# Designing a minibinder against an Rrf2 family regulator

The target is a bacterial Rrf2 family transcriptional regulator.

Target sequence: MRVSAKAEYACRAVLELTRYHDKAEVIHISDIAVRQSIPEKYLVQILLQLQRAGLVRSKRGATGGYSLARAPGEISLGDVIRAMDGALISVESLSGDAEITDQLSGQHVLKDVWMGVQEKLGEIMDGITFEDISRQAQKSLSMYYI

Starting binder sequence: SLSLKEIIEMMLEAVKNGDKKLFNRALKHFKRLVEESDEVPDDIMLEVAEMFVELHEKYFGGEDDDQ

Predicted structure:
């Protein structure tokens, strides 16, 4: 499974907002973009999609910006990826075809295997929260600064 | 401050003329509108944001067309 560039940028945006969650601060779009090296052309779309998914909220006005809509421990990696790409696992809804020759063909079996793997990956990603990611990032910084 | 209609017109004019500087100006106005105004529903803002990304990639974008 490959995470899209848009989903990667979304994870960076959420991680940046996580850093300021305890301070109850909103962060301007431009500041998120600069601090996380996210192209602004994608970031506006990303933040609006995250807001539609209930993961971030906006404060309007000259002092406005974005903040997390939930605690970082309540936002999973899976939540962010679903908000960007729709579903964690794209399942072909039309499995039958006029040209498939064998119901027991390896094609059907491999499709079921891949769906099972994708479900397991979804469970893993849903178990990783932005609180976990933030804590891991702080551990890396602590080791670096001793 | 520009309305959403004016921003969209600026974006489309930029595409028509191949004017990347005008396109980036339209994007800056749109970013400000998203941050500062609550006059436009968020789902409409998202549709416009998607148009900015799509048009940038198609007419001003990278060398390899996005996949």
């Amino acid at each position: 499974m490959r995470v899209s560039a848009k989903a990667e940028y979304a994870c960076r945006a959420v991680l940046e907002l996580t850093r300021y969650h305890d301070k109850a601060e909103v962060i301007h779009i431009s500041d998120i973009a600069v601090r996380q090296s996210i192209p602004e052309k994608y970031l506006v779309q990303i933040l609006l999609q995250l807001q539609r998914a209930g993961l971030v909220r906006s404060k309007r006005g000259a002092t406005g910006g974005y903040s997390l809509a939930r605690a970082p421990g309540e936002i999973s990696l899976g939540d962010v990826i679903r908000a960007m790409d729709g579903a964690l696992i794209s399942v072909e809804s039309l499995s039958g075809d006029a040209e498939i020759t064998d119901q027991l063909s390896g094609q059907h079996v491999l499709k079921d295997v891949w769906m099972g793997v994708q479900e397991k990956l979804g469970e893993i990603m849903d178990g990783i929260t932005f609180e976990d990611i933030s804590r891991q990032a702080q551990k890396s910084l602590s080791m670096y600064y001793i | 401050s520009l309305s959403l209609k004016e921003i969209i017109e600026m974006m489309l004019e930029a595409v028509k003329n191949g004017d990347k500087k005008l396109f980036n100006r339209a994007l800056k106005h749109f970013k400000r509108l998203v941050e500062e105004s609550d006059e436009v529903p968020d789902d409409i803002m998202l549709e416009v944001a998607e148009m900015f990304v799509e048009l940038h990639e198609k007419y001003f974008g990278g060398e390899d067309d996005d996949q």

Every structure and outcome described here is a computed prediction, and none rests on a binding measurement.

## 1. V34Q and V53H

The binder's V34, in helix 2, touches target V44 and forms a backbone hydrogen bond to target R60, while its V53, in helix 3, rests against target Y42 and Q45. What happens with V34Q and V53H together?

Predicted affinity is far lower, and the variant cannot be placed reliably on the target. Larger, more polar side chains may fit these spots poorly, though either substitution could be responsible. The starting design stays.

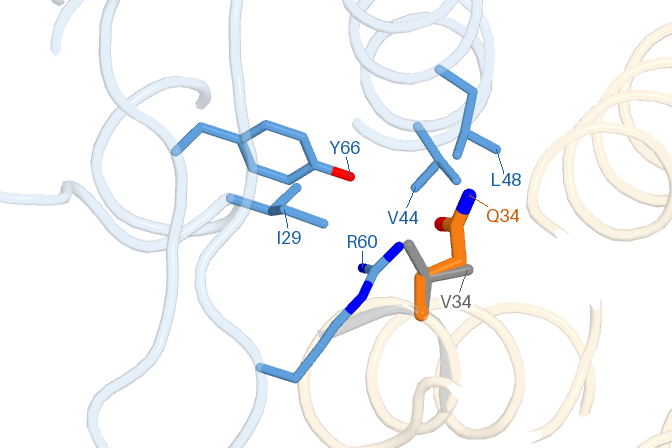
V34Q laid onto the earlier design's pose, with the old side chain gray, the new one orange, and target residues including I29, V44 and R60 blue. The close-ups each come from a single predicted structure, whose polar contacts are dashed; the description keeps to bonds found in a majority of the models.

## 2. L27I

In binder helix 2, L27 leans on target K41. Does moving its branch point closer to the backbone with L27I matter?

The substitution is predicted to be tolerated, leaving things about level. I27 still meets target K41, suggesting that either hydrocarbon shape suits the lysine's aliphatic stem. L27 is kept.

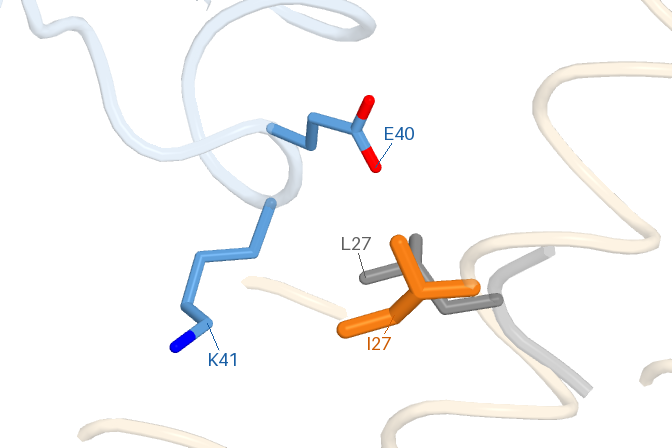
L27I beside target E40 and K41.

## 3. V34G

What if V34G removes the binder side chain that touches target V44, at the position whose backbone bonds to target R60?

This is expected to hurt, and no dependable binding arrangement emerges. Glycine offers no side chain for packing and tends to loosen helices, either of which could explain the loss. Valine stays.

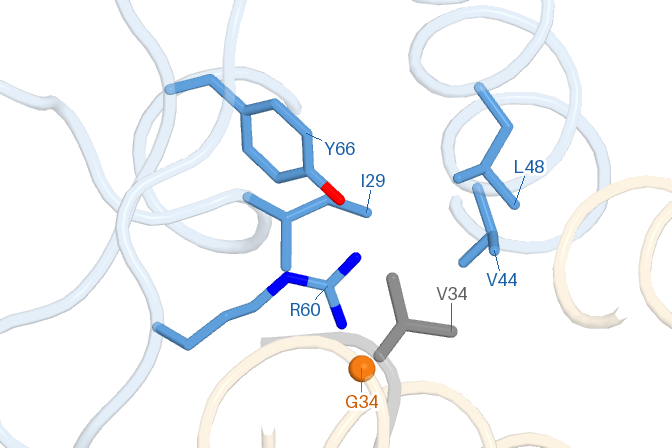
V34G among target I29, V44, L48, R60 and Y66.

## 4. E35R and E36I

At the end of binder helix 2, E35 lies against target I29, hydrogen-bonds to its backbone, and shares a backbone-to-backbone bond with target G61. Binder E36 also touches that glycine. How does the pair E35R and E36I fare?

It is predicted to be damaging and is dropped. The bound position becomes uncertain. Arginine probably cannot replace glutamate as a hydrogen-bond acceptor, but E36I may contribute too.

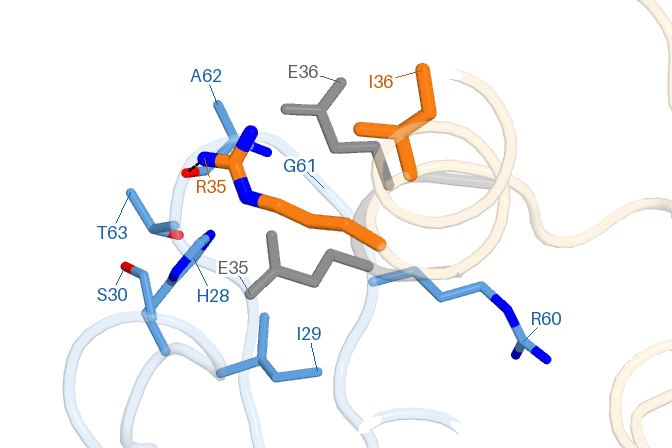
E35R and E36I near target H28, I29, G61 and A62.

## 5. S37D and M45K

Binder S37, in the loop after helix 2, only grazes target R60, and M45 in binder helix 3 rests on target L48. What comes of adding charges through S37D and M45K?

Predicted affinity is higher, making this the best design so far. D37 gains a backbone hydrogen bond to target R60, while binder V34 loses its own and picks up target L48. K45 still touches that leucine, although it sits near the like-charged target R60. An acidic loop may suit the arginine, but neither substitution can be credited alone.

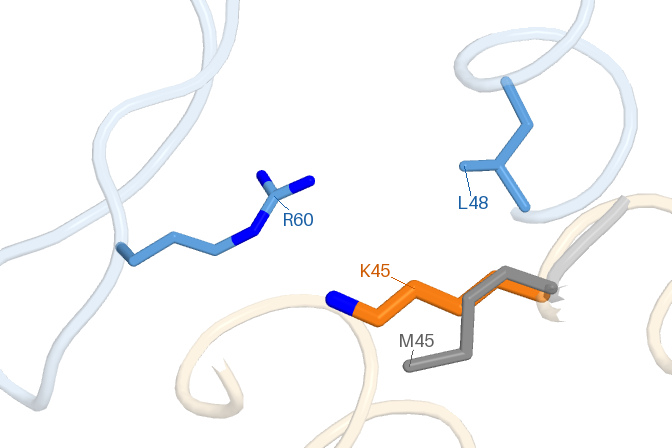
M45K with target L48 and R60.

## 6. K45I and E50D

In binder helix 3, K45 now contacts target L48 near R60, and E50 contacts target Q45. What do K45I and E50D do?

They are expected to hurt badly, so neither is kept. The model cannot settle on a placement, leaving no contacts to explain the loss. Perhaps the shorter side chains reach less well, or aspartate weakens the helix.

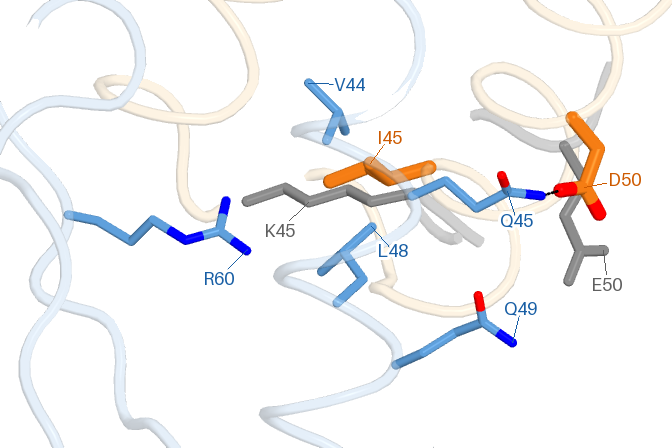
K45I and E50D near target Q45, L48 and R60.

## 7. E35T

Binder E35 touches target I29 and bonds to the backbones of target I29 and G61. How does the smaller, uncharged side chain of E35T perform?

Predicted affinity is lower, and E35 remains. T35 keeps the backbone bond to target G61 and touches target G64, but gives up both interactions with target I29. Binder V34 also loses target L48. Threonine is probably too short to reach glutamate's partner.

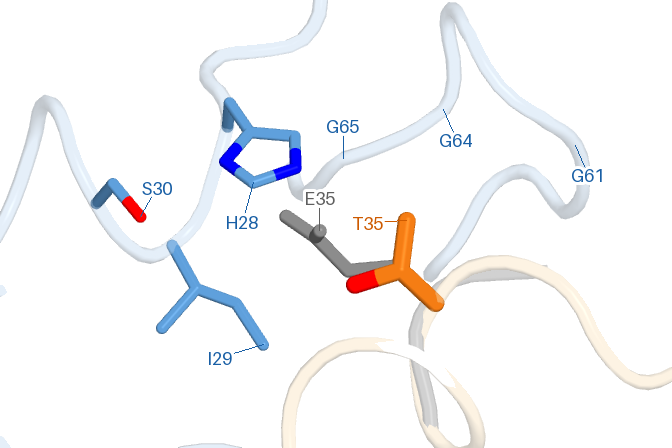
E35T with target H28, I29, G61 and G64.

## 8. E36D and D42S

Binder E36 now lies against target G61 and A62. D42, in binder helix 3, forms a hydrogen bond with target Q51 and a salt bridge with target R60. What follows from shortening both with E36D and D42S?

The pair is predicted to be severely damaging and is discarded. No trustworthy complex results. Serine cannot make the salt bridge, a plausible cause, though E36D is not ruled out.

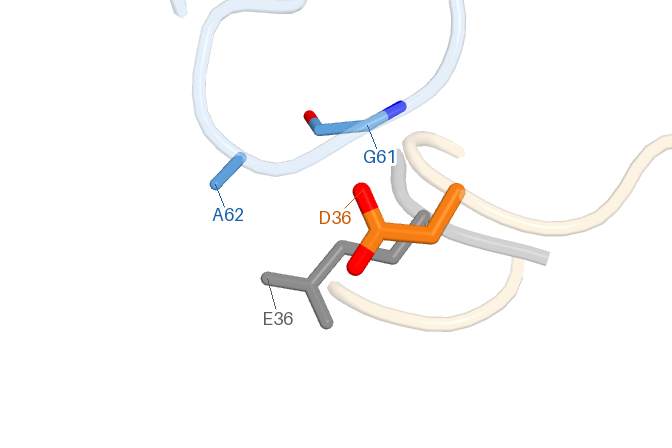
E36D beside target G61 and A62.

## 9. E50Q

Binder E50 sits against target Q45. What if E50Q keeps its size but removes its charge?

The substitution is expected to hurt, so glutamate stays. Q50 still touches target Q45, while binder K31 loses its packing against target E40. The local contacts do not explain the decline.

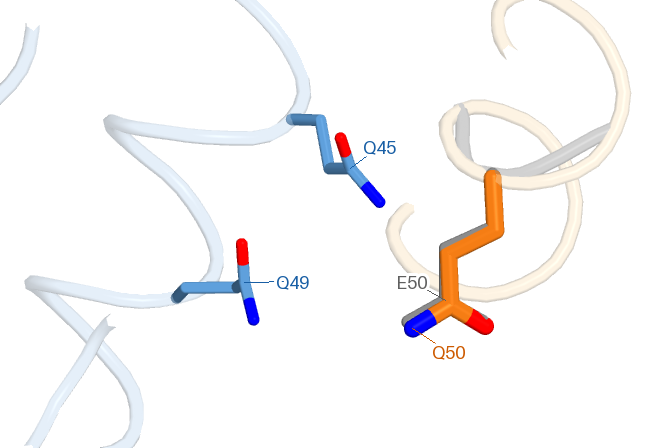
E50Q beside target Q45 and Q49.

## 10. K31I and E63A

K31, in binder helix 2, touches target I29, E40 and V44 and forms a salt bridge with that glutamate. E63, in the binder's tail, has no lasting target contact. Where do K31I and E63A lead?

They are predicted to be advantageous, and both are carried forward. I31 touches the same target residues, and binder K28 takes over the salt bridge. Binder E35 gains contact with target H28, while binder V34 loses target L48. Isoleucine plausibly suits this largely hydrophobic patch, although E63A may share the credit.

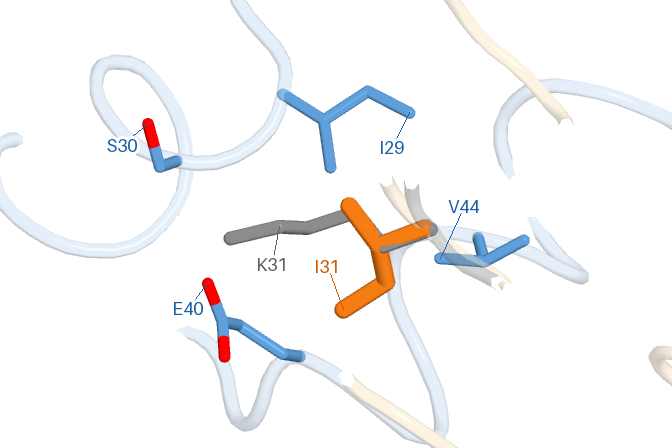
K31I among target I29, S30, E40 and V44.

## 11. E35L and A49S

Binder E35 now touches target H28 and I29 while keeping its bonds to the target backbone. A49, in binder helix 3, meets target V44 and Q45. What is the effect of E35L with A49S?

Predicted affinity is much lower, and both are rejected. L35 touches target H28 and Y66 and keeps the backbone bond to G61, but both L35 and binder I31 lose target I29. S49 retains only target Q45. As with threonine, the missing hydrogen bond to target I29 is a likely factor, and serine may add a cost.

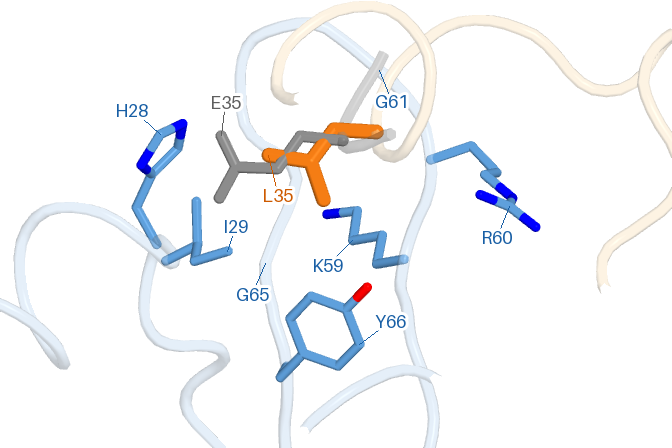
E35L near target H28, I29, G61 and Y66.

## 12. E9A

E9, in binder helix 1, makes no consistent contact with the target. Does E9A make a difference?

It is expected to help and joins the best design so far. A9 has no regular target partner either, so contacts do not explain the gain. Alanine may favor the helix.

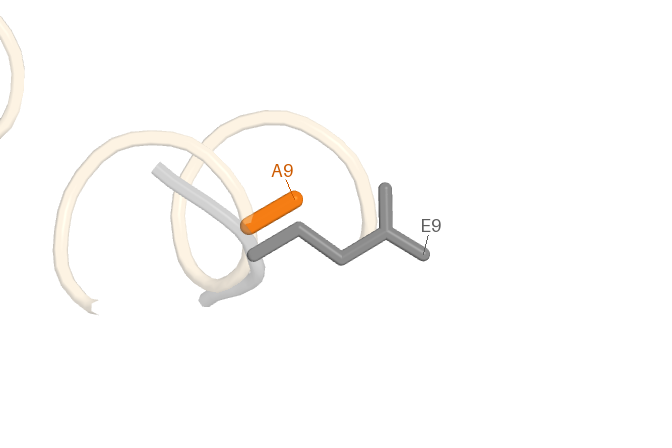
E9A, with no target residue close enough to be drawn.

## 13. D38W and D42H

The binder's loop residue D38 rests against target R60, and its D42 bonds to target Q51 and R60. How does the design respond to D38W and D42H?

The pair is predicted to be highly damaging, so both aspartates stay. W38 still touches target R60. H42 meets target L48 and Q51 and hydrogen-bonds to the leucine's backbone, but the salt bridge and the bond to Q51 disappear. Binder V34 and L46 also lose target I29 and Q45, respectively. Together with trial 8, this suggests that negative charge near target R60 matters.

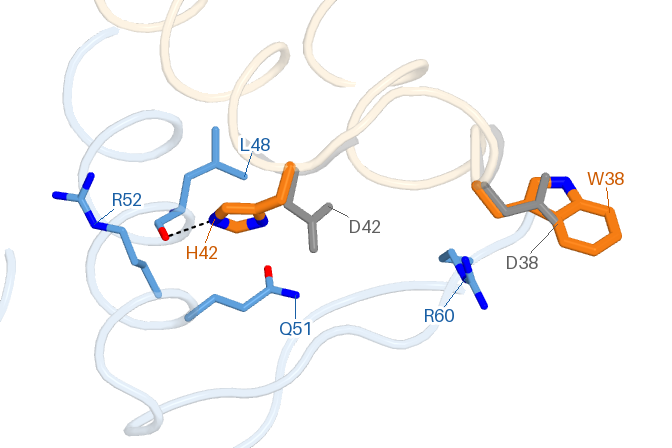
D42H and D38W with target L48, Q51, R52 and R60.

## 14. E47A

E47 belongs to binder helix 3 but has no persistent target contact. What does E47A bring?

It is predicted to be tolerated, with essentially no change, and is not adopted. A47 likewise fails to engage the target, which probably explains the indifference.

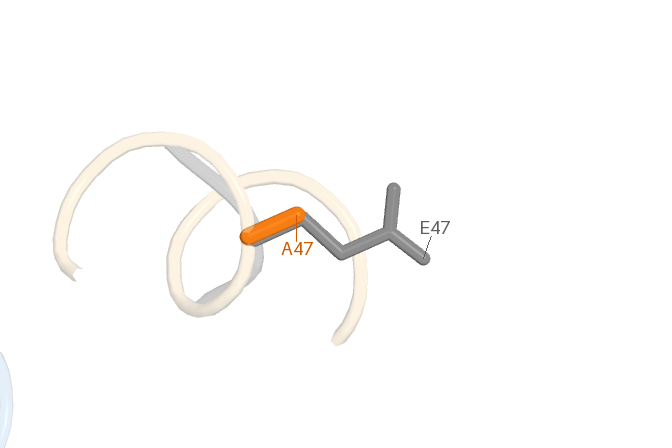
E47A, with no target residue near enough to appear.

## 15. V34I and H56D

Binder V34 currently touches target I29, and H56, in binder helix 3, lies against target K41. What results from V34I with H56D?

Predicted affinity is far lower, and neither is retained. I34 adds contact with target V44 and D56 forms a salt bridge with target K41, yet binder E36 loses target G61 and A62. The bulkier isoleucine might displace the end of helix 2, or losing histidine might be the problem.

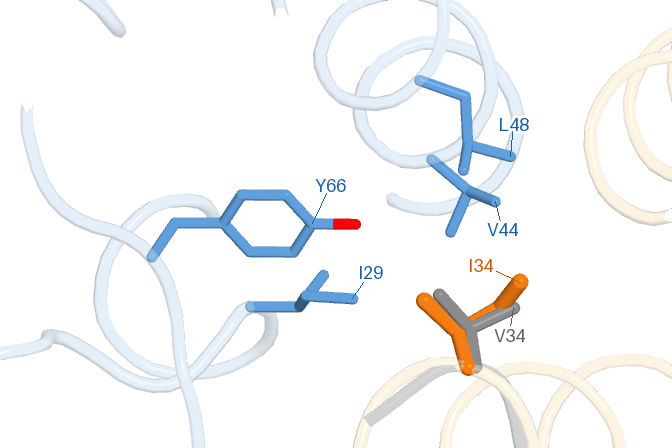
V34I among target I29, V44, L48 and Y66.

## 16. H56E

What happens when H56E alone replaces the binder histidine that touches target K41?

It is expected to hurt greatly, so histidine stays. E56 keeps the contact and adds a salt bridge with target K41, and binder V34 gains target V44. These contacts do not account for the loss. Both acidic replacements fare poorly, so perhaps histidine supports the fold, or the already acidic helix disfavors more negative charge here.

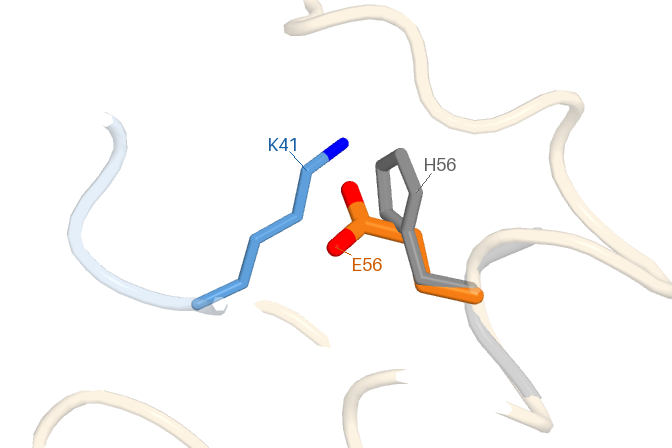
H56E beside target K41.

## The final design and what the target wants

The overall best design comes from trial 12 and carries E9A, K31I, S37D, M45K and E63A. Its predicted affinity is far higher than the starting design's, and its interface is modelled with confidence.

Final binder sequence: SLSLKEIIAMMLEAVKNGDKKLFNRALKHFIRLVEEDDEVPDDIKLEVAEMFVELHEKYFGGADDDQ

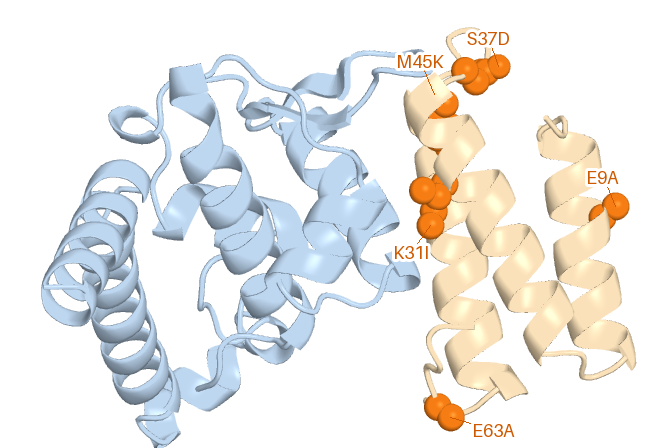
The final complex, with the target pale blue, the binder pale orange and side chains that differ from the start as orange spheres.

The predictions favor a hydrophobic face across binder helices 2 and 3. F30, I31 and V34 cover target I29 and V44, while L46, A49 and V53 follow the target helix from K41 to R52. Binder position 27 accepts leucine or isoleucine, whereas glycine at 34 is disfavored.

Around this face, they favor specific polar partners on the binder: glutamate at 35 for target H28 and the I29 backbone, aspartate at 42 for target Q51 and R60, and an acidic loop nearby. Support for these aspartates comes only from paired substitutions. Binder K28 and E57 add bonds to target E40 and Y42, respectively, though neither is varied.

The predictions argue against replacing binder E35, removing the acids near target R60, swapping binder E50 for glutamine, or making binder position 56 acidic, even when that creates a salt bridge.